A phenylalanine on a β-strand offers its ring at this site, with small nonpolar side chains, glutamines and a lysine nearby. It belongs to the target, a DUF6265 family protein from an unclassified Flavihumibacter, possibly shown as a single domain.

Target: MKTILILTCLFFASFNILESEGVRQTKKDITRLLNLEGLWARSTAKGERYEEWKKTGAENLMGNVYSIKGGDTIVSERINLGRKQQQIVYVATVEDQNEKKPVAFFLTRAEKNKYVFENPTHDYPKRIVYEFISIDSLHAWVDGGEQDPGKRVNYYFKRLK

Starting binder, a 63-residue minibinder: MFTEEQIEKKARKQVDDFREVVGEHADRIYEILVRLMRENPEATSEADLFALFRQAMKEVAAQ

Predicted complex (target, then binder):
């Protein structure tokens, strides 16, 4: 009895589907990512940490990561997330890293509720994931990508606005 | 199929368009992307070029 491997048909279908779906999919993906808009909070041992997203265009958002200390807002990271050249790019600037140089990640995998951003050439993280558990609950994490997925830090956000 | 001149132009444009992603690896990624395009002459759509570009990034990361 021969086991028949049907790899060739899947290859042709995947190639054509990905080309056609790639253009439509990135528009759909960025539209769904606009659901990030609002104010998200996570609790830590040292108090609340916030991630606030504002739409800055039909296919773009700006995010700020901050805490409040003694009434002062301390911004630790700024994020631009948008569609560029038929791709979706997550550009992060961390105030105390890389001499404030941006580090950018491509959206490489998108499902209805889970979005994976990658840059394999960055030291750490190589991967950023946003997973919407509900409209008001977000599980995000960073890790070492394909080479080191276990080096993972999780963030659990609840929507405030 | 692309000519050699087209390969070089398209590879440079791909890298330059995403300079914020590739950063200091831009020249190395460009060199690898040119090679990958030569090895995959039927890969001519924007989606194909982006897939090869991502592969070039992975190769740099593996070095």
């Amino acid at each position: 009895m021969k086991t028949i491997l049907i790899l060739t048909c899947l290859f042709f279908a995947s190639f054509n589907i990905l080309e056609s779906e790639g253009v439509r999919q990135t528009k759909k993906d960025i539209t769904r990512l606009l659901n990030l808009e609002g104010l998200w909070a996570r609790s830590t041992a040292k108090g609340e940490r916030y991630e606030e997203w504002k739409k800055t265009g039909a296919e773009n958002l700006m995010g700020n990561v901050y805490s409040i200390k003694g009434g002062d807002t301390i911004v630790s990271e700024r994020i631009n997330l948008g569609r560029k050249q038929q791709q979706i790019v997550y550009v992060a600037t961390v105030e105390d890293q890389n001499e404030k140089k941006p580090v950018a990640f491509f959206l490489t995998r998108a499902e209805k509720n889970k979005y994976v951003f990658e840059n394999p050439t960055h030291d750490y993280p190589k991967r950023i994931v946003y997973e919407f558990i509900s409209i008001d609950s977000l599980h995000a994490w960073v890790d070492g990508g394909e080479q080191d997925p276990g080096k993972r830090v999780n963030y659990y956000f609840k929507r405030l606005k | 199929m692309f000519t050699e001149e087209q390969i070089e132009k398209k590879a440079r444009k791909q890298v330059d368009d995403f300079r914020e992603v590739v950063g200091e690896h831009a020249d190395r990624i460009y060199e690898i992307l040119v090679r990958l395009m030569r090895e995959n002459p039927e890969a001519t759509s924007e989606a194909d070029l982006f897939a090869l570009f991502r592969q070039a990034m992975k190769e740099v990361a593996a070095q």

All structures here are predicted, and each binding verdict is computed from the modelled interface, not measured.

That ring is the target's Phe106. The binder meets it with Phe18 and Val21 from a loop, and with Phe50, Phe53 and Met57 from helix 3. Each variant mutates the current lead, initially the starting binder, and is compared with it.

F18Q/E46L likely makes a far poorer binder. Loop residue Phe18 lies against the target's Gln85, Gln87 and Phe106, while Glu46 in helix 3 hydrogen-bonds to target Gln86. The mutations remove both the ring and the hydrogen-bonding group, and no reliable complex emerges.

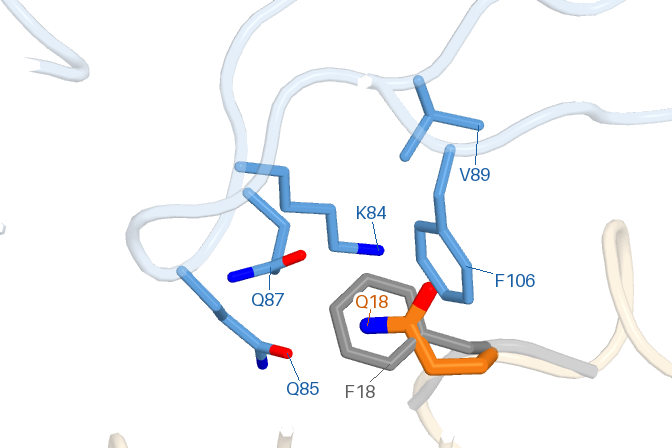
F18Q near target Gln85, Gln87 and Phe106, with the old side chain gray, the new one orange and target residues blue. In every panel, a dashed line is a polar contact in that particular model; the text counts only contacts that most of the models share.

With E20R/S45P, the complex is predicted to be much less stable. The binder's loop residue Glu20 forms a salt bridge with target Lys84, which arginine would probably repel. Ser45, in another loop, has no steady contact, though proline could strain the backbone. The binder's placement becomes uncertain.

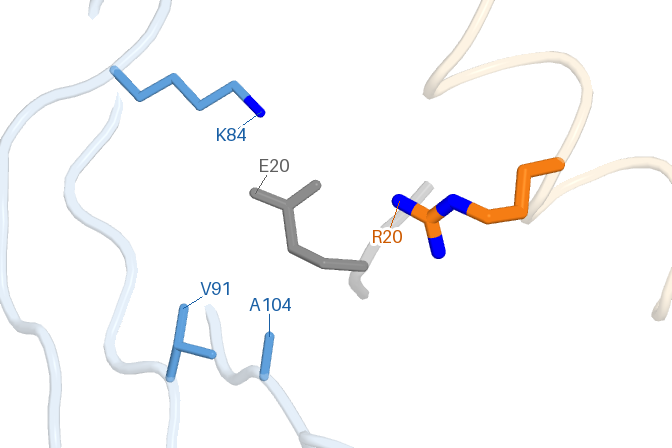
E20R overlaid on the earlier pose, near target Lys84, Val91 and Ala104.

Carrying E46R/F53R, the binder is expected to bind better. Arg46 keeps the hydrogen bond to target Gln86 and also packs against it. Arg53 retains the contact with target Phe106 and adds a hydrogen bond to Gln87, plausibly because arginine combines a long stalk with a polar tip. Elsewhere, binder Phe18 reaches target Lys84 and binder Lys58 reaches Pro120, while Phe50 leaves the target's ring. The pair shares the credit, and this variant becomes the current lead.

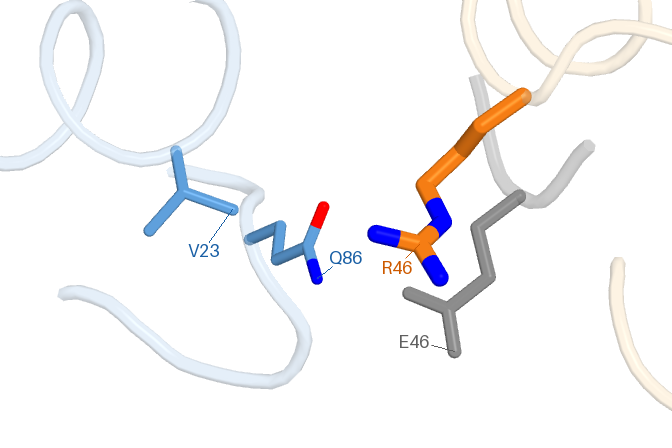
E46R with target Val23 and Gln86.

For predicted binding, H25E/M57I is strongly detrimental. The binder's loop residue His25 rests on target Thr121, and Met57 spans target Phe106 and Pro120. Branched isoleucine may lack methionine's reach, and glutamate replaces a ring with a charge, but without a credible pose neither explanation can be checked.

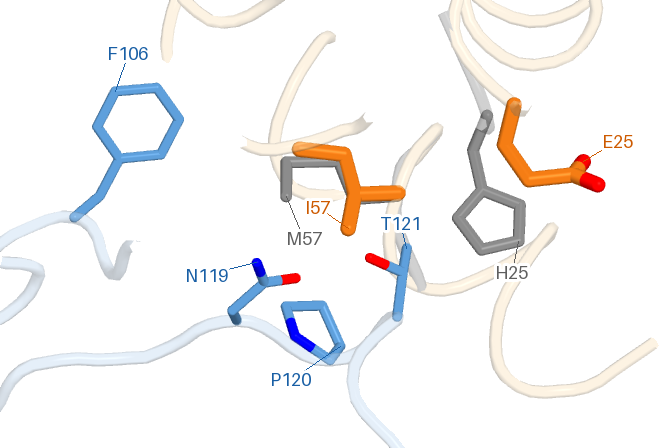
M57I and H25E overlaid on the earlier pose, near target Phe106, Pro120 and Thr121.

E20M/F50Y likely gives a much weaker binder. Met20 still touches target Ala104 but cannot pair with Lys84. Tyr50 stays on target Gln87 and gains a hydrogen bond to the Gln85 backbone, while binder Phe18 loses Lys84 and Gln85. The new bond apparently cannot offset these losses.

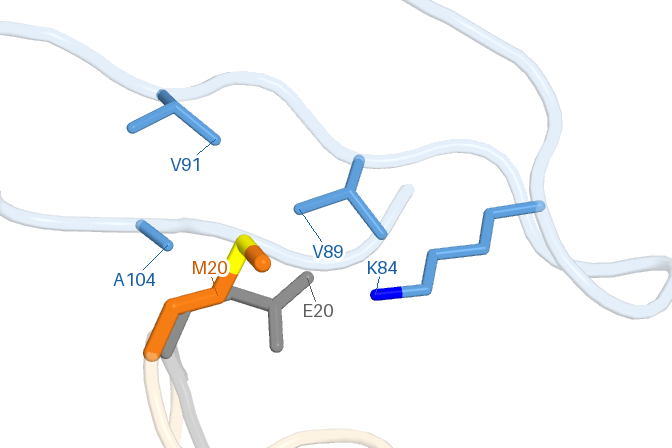
E20M among target Lys84, Val89, Val91 and Ala104.

Should the binder acquire E20L/R46E, the modelled complex is far less stable. Leu20 finds nonpolar company in target Val91, Pro102 and Ala104, but gives up the salt bridge. Position 46, back to glutamate, no longer holds target Gln86. Extra hydrophobic packing seems a poor trade for the polar links.

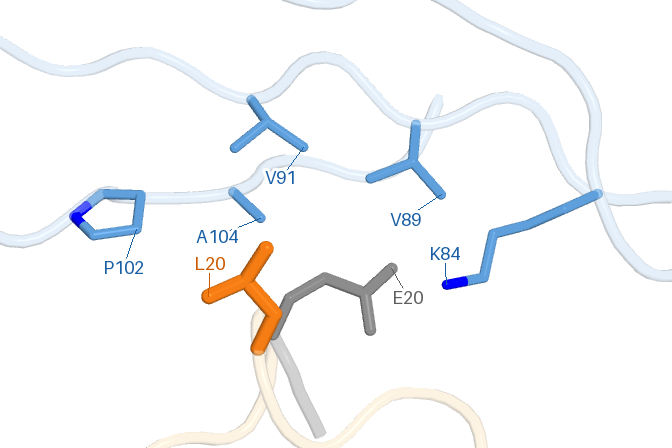
E20L with target Lys84, Val91, Pro102 and Ala104.

With E20I/V21K, the binder is predicted to bind much worse. Binder Val21 sits on target Ala104 and Phe106 and makes a backbone hydrogen bond to Asn119. Lysine would bring charge onto that nonpolar patch just as isoleucine removes the neighbouring salt bridge. No dependable pose results.

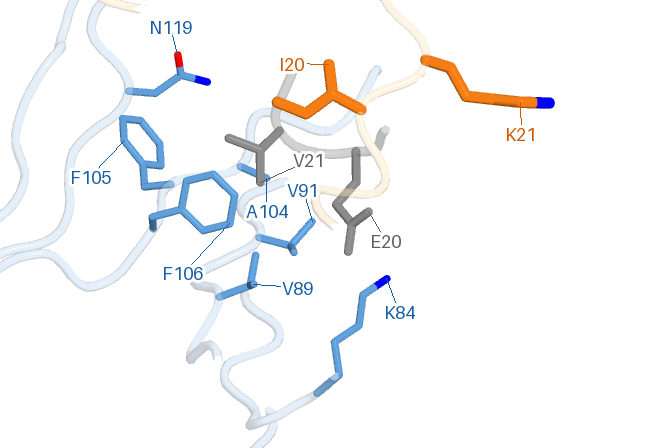
V21K and E20I overlaid on the earlier pose, near target Lys84, Ala104 and Phe106.

As far as computed binding goes, F18Y/V21Q is very harmful. In the current lead, Phe18 nestles among target Lys84, Gln85, Gln87, Val89 and Phe106, perhaps leaving no room for a hydroxyl. Glutamine is also longer and more polar than Val21. The complex is too uncertain to separate the two effects.

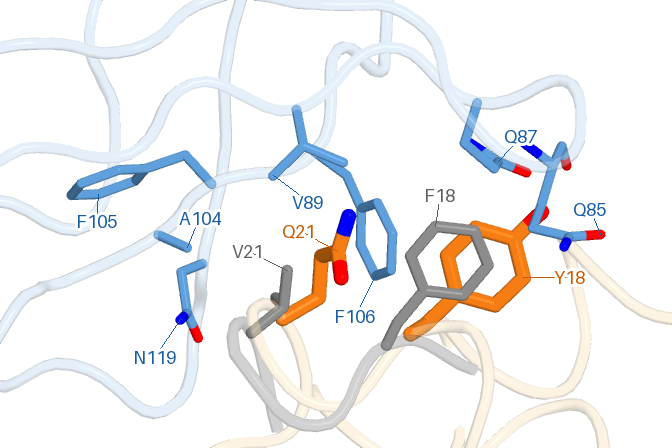
F18Y and V21Q overlaid on the earlier pose, near target Gln87, Val89, Ala104 and Phe106.

R53Q/K58E likely yields a poorer binder. Gln53 loses both target Gln87 and Phe106. Farther along helix 3, Glu58 still touches target Pro120, but the charge reversal ends Lys58's salt bridge with target Glu146. Either loss could contribute.

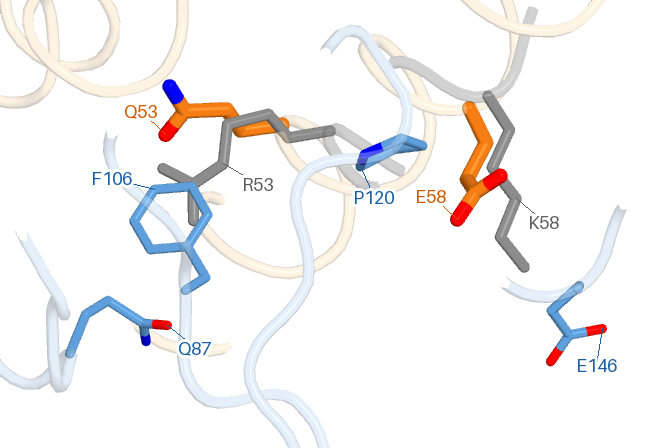
K58E and R53Q with target Gln87, Phe106, Pro120 and Glu146.

Given H25T/F50L, the complex is expected to be much less stable. Smaller side chains replace the binder's rings against target Thr121 and Gln87, respectively. They may cover these residues less well, though no trustworthy arrangement is available to show it.

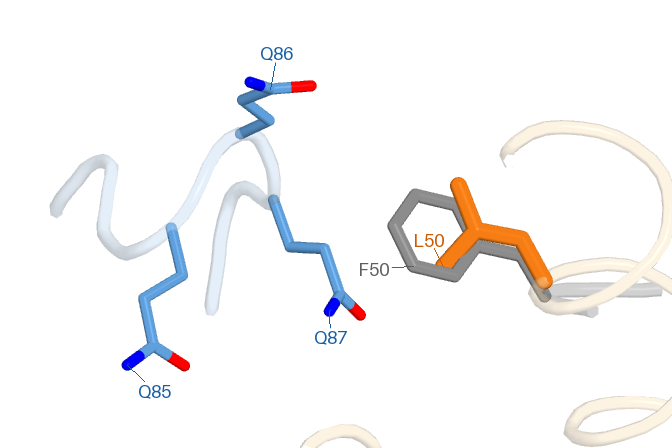
F50L beside target Gln85, Gln86 and Gln87.

Bearing E20H/F50W, the binder is modelled to bind far worse. Histidine lacks the negative charge that pairs with target Lys84, and tryptophan may be too bulky beside target Gln87. The binder finds no convincing position.

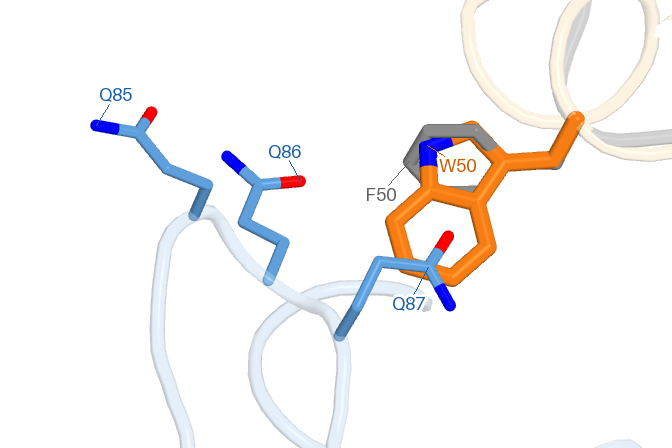
F50W overlaid on the earlier pose, beside target Gln85, Gln86 and Gln87.

For binding, V21K/F50T is predicted to be severely detrimental. Lysine again faces the target's Ala104 and Phe106, this time with binder Glu20 intact, while threonine removes the ring from target Gln87. Both changes plausibly cost packing, and the pose is unresolved.

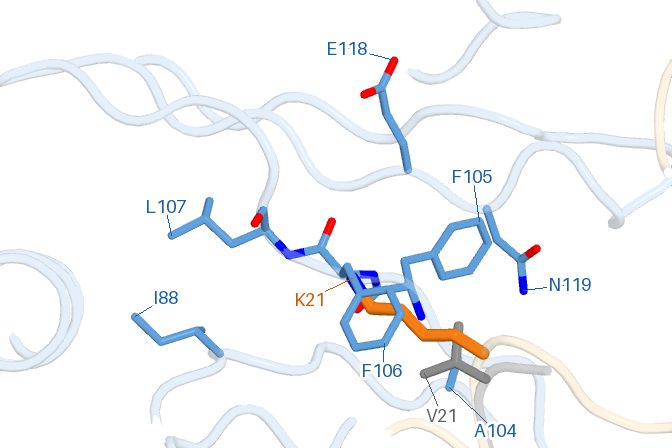
V21K overlaid on the earlier pose, near target Ala104, Phe106 and Asn119.

F18D/R53A likely produces a far weaker binder. Aspartate puts a short, charged group where a ring met target Val89 and Phe106, and alanine is probably too short to reach target Gln87 or Phe106 as Arg53 does. No reliable docking remains.

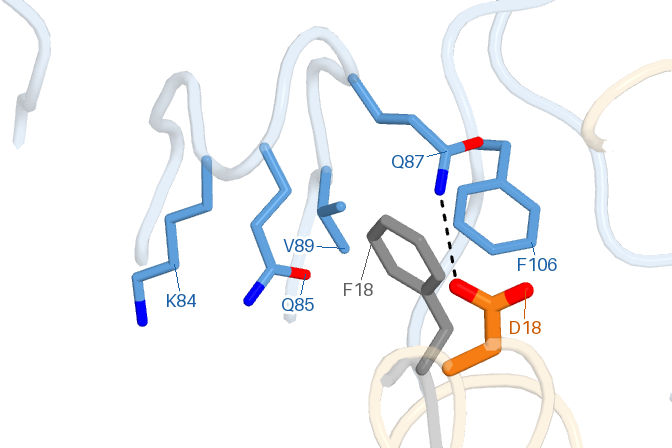
F18D among target Lys84, Gln87, Val89 and Phe106.

If the binder takes on H25Y/R53I, the predicted complex is much less stable. Tyrosine is a larger ring to fit against target Thr121, and branched isoleucine may sit poorly on target Phe106. With the pose in doubt, these remain guesses.

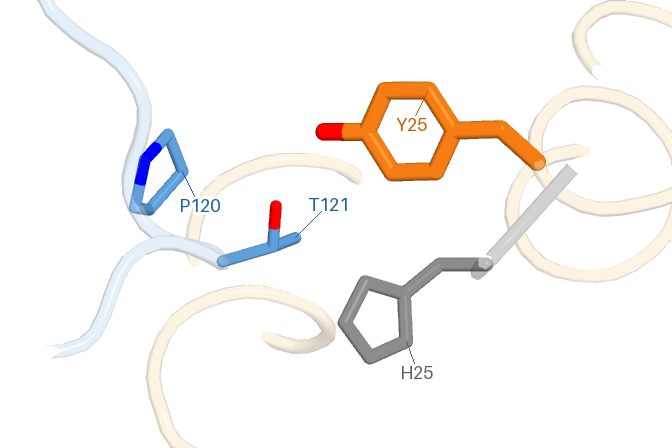
H25Y overlaid on the earlier pose, near target Pro120 and Thr121.

Carrying V21L/R54K, the binder is expected to bind much worse. Both mutations look mild, but leucine may overfill Val21's place on target Ala104 and Phe106. In helix 3, Arg54 touches target Thr108 and forms salt bridges with Glu118 and Glu146, and lysine keeps its charge. The earlier contacts do not readily explain why the modelled pose is lost.

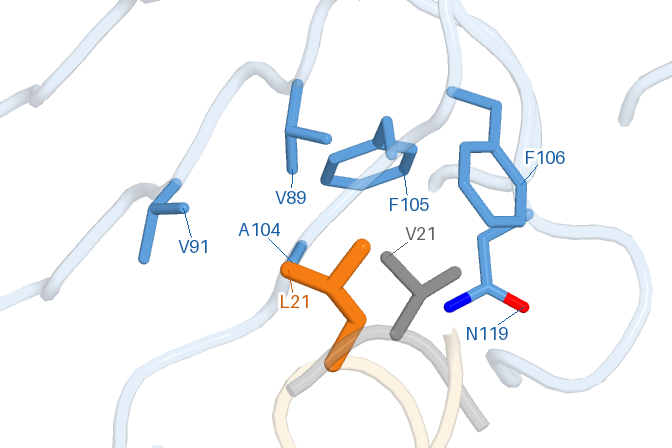
V21L overlaid on the earlier pose, near target Val89, Ala104 and Phe106.

As far as predicted binding goes, R53H/R54L is beneficial. His53 stays on target Phe106 without the Gln87 hydrogen bond. Leu54 gives up the salt bridges, keeps target Thr108 and adds Phe106. Binder Phe50 returns to that ring too, and binder Met57 gains target Thr121. Fuller packing around Phe106 seems to outweigh the lost polar links, though neither mutation is tested alone. This variant, which retains Arg46, becomes the current lead.

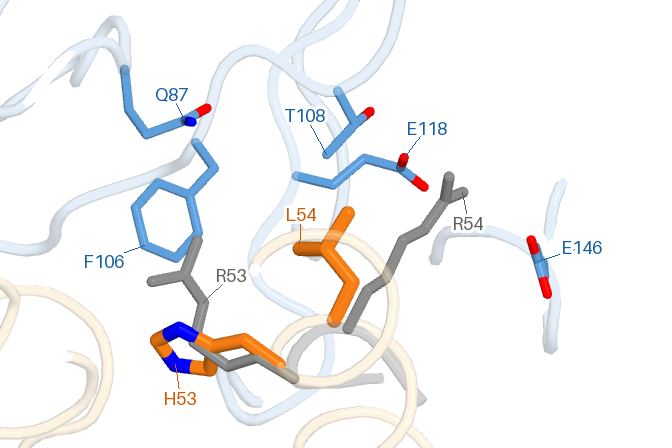
R54L and R53H with target Gln87, Phe106, Thr108, Glu118 and Glu146.

V21H/A61K likely makes a much poorer binder. Histidine puts a bigger, polar ring against target Ala104 and Phe106. Near the end of helix 3, lysine replaces the small Ala61 that touches target Pro120. Crowding is possible at either spot, and no clear pose forms.

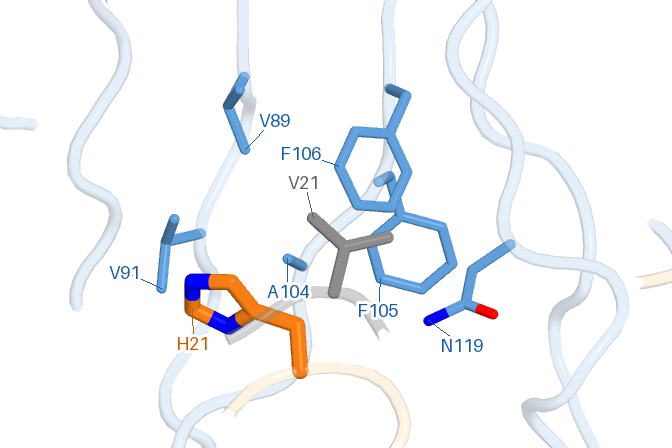
V21H near target Val89, Ala104, Phe106 and Asn119.

With F50W/V60I, the complex is computed to be far less stable. Trp50 keeps target Gln87 and Phe106, Ile60 in helix 3 keeps target Thr121, and binder Ala61 gains a backbone hydrogen bond to target Gln147. However, binder Phe18 loses Gln87, and binder Glu20 loses both Lys84 and Ala104. The added bulk may be displacing the binder's loop.

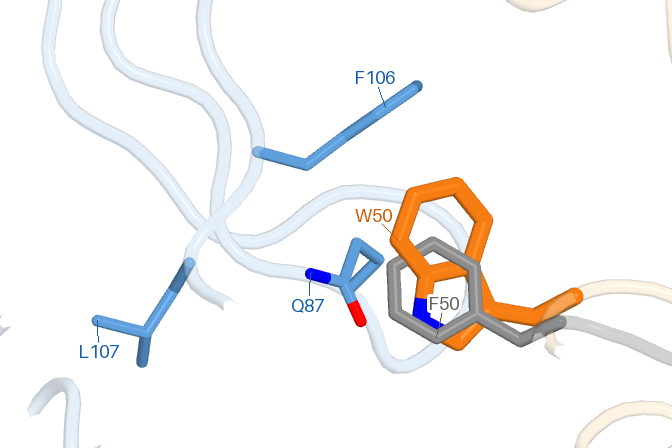
F50W with target Gln87, Phe106 and Leu107.

Bearing F50Q/A61S, the binder is predicted to bind far worse. Gln50 keeps target Gln87 but loses Phe106. Ser61 stays on target Pro120 and adds a hydrogen bond to its backbone, which apparently cannot make up for the missing aromatic contact.

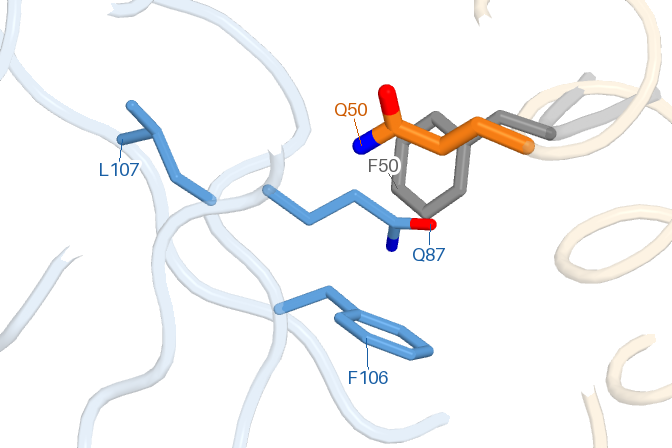
F50Q with target Gln87, Phe106 and Leu107.

The best design overall carries E46R/F53H/R54L relative to the start. Its modelled interface is confident, and it is predicted to bind far better than the starting binder.

Final binder: MFTEEQIEKKARKQVDDFREVVGEHADRIYEILVRLMRENPEATSRADLFALHLQAMKEVAAQ

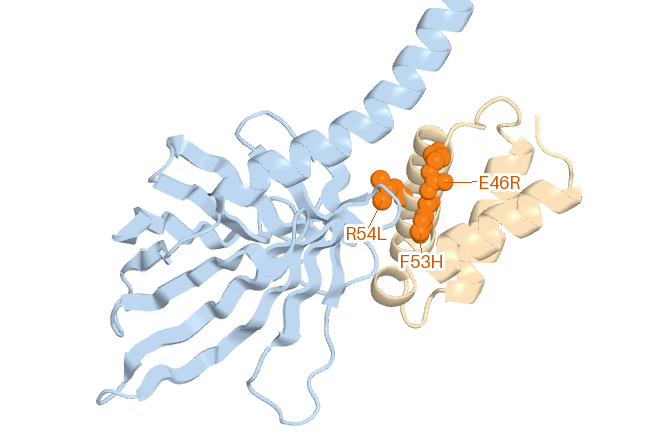
The final complex, with the target pale blue, the binder pale orange and side chains that differ from the start as orange spheres.

The predictions favor a binder that surrounds the target's Phe106 with well-fitted, mostly nonpolar side chains: phenylalanines at 18 and 50, a small valine at 21, histidine at 53, leucine at 54 and a flexible methionine at 57. Around this centre, they favor binder Glu20 paired with target Lys84, Arg46 on target Gln86 and Lys58 paired with target Glu146. The binder's His25, Val60 and Ala61 cover the target's Pro120 and Thr121 loop.

They disfavor removing the acid at 20, putting larger or polar residues at 21, and replacing either phenylalanine, even with another aromatic. An added hydrogen bond does not rescue variants that give up central packing. Because the mutations all come in pairs, these preferences are inferences, best supported at positions 18, 20, 21 and 50, where several different replacements accompany large predicted losses.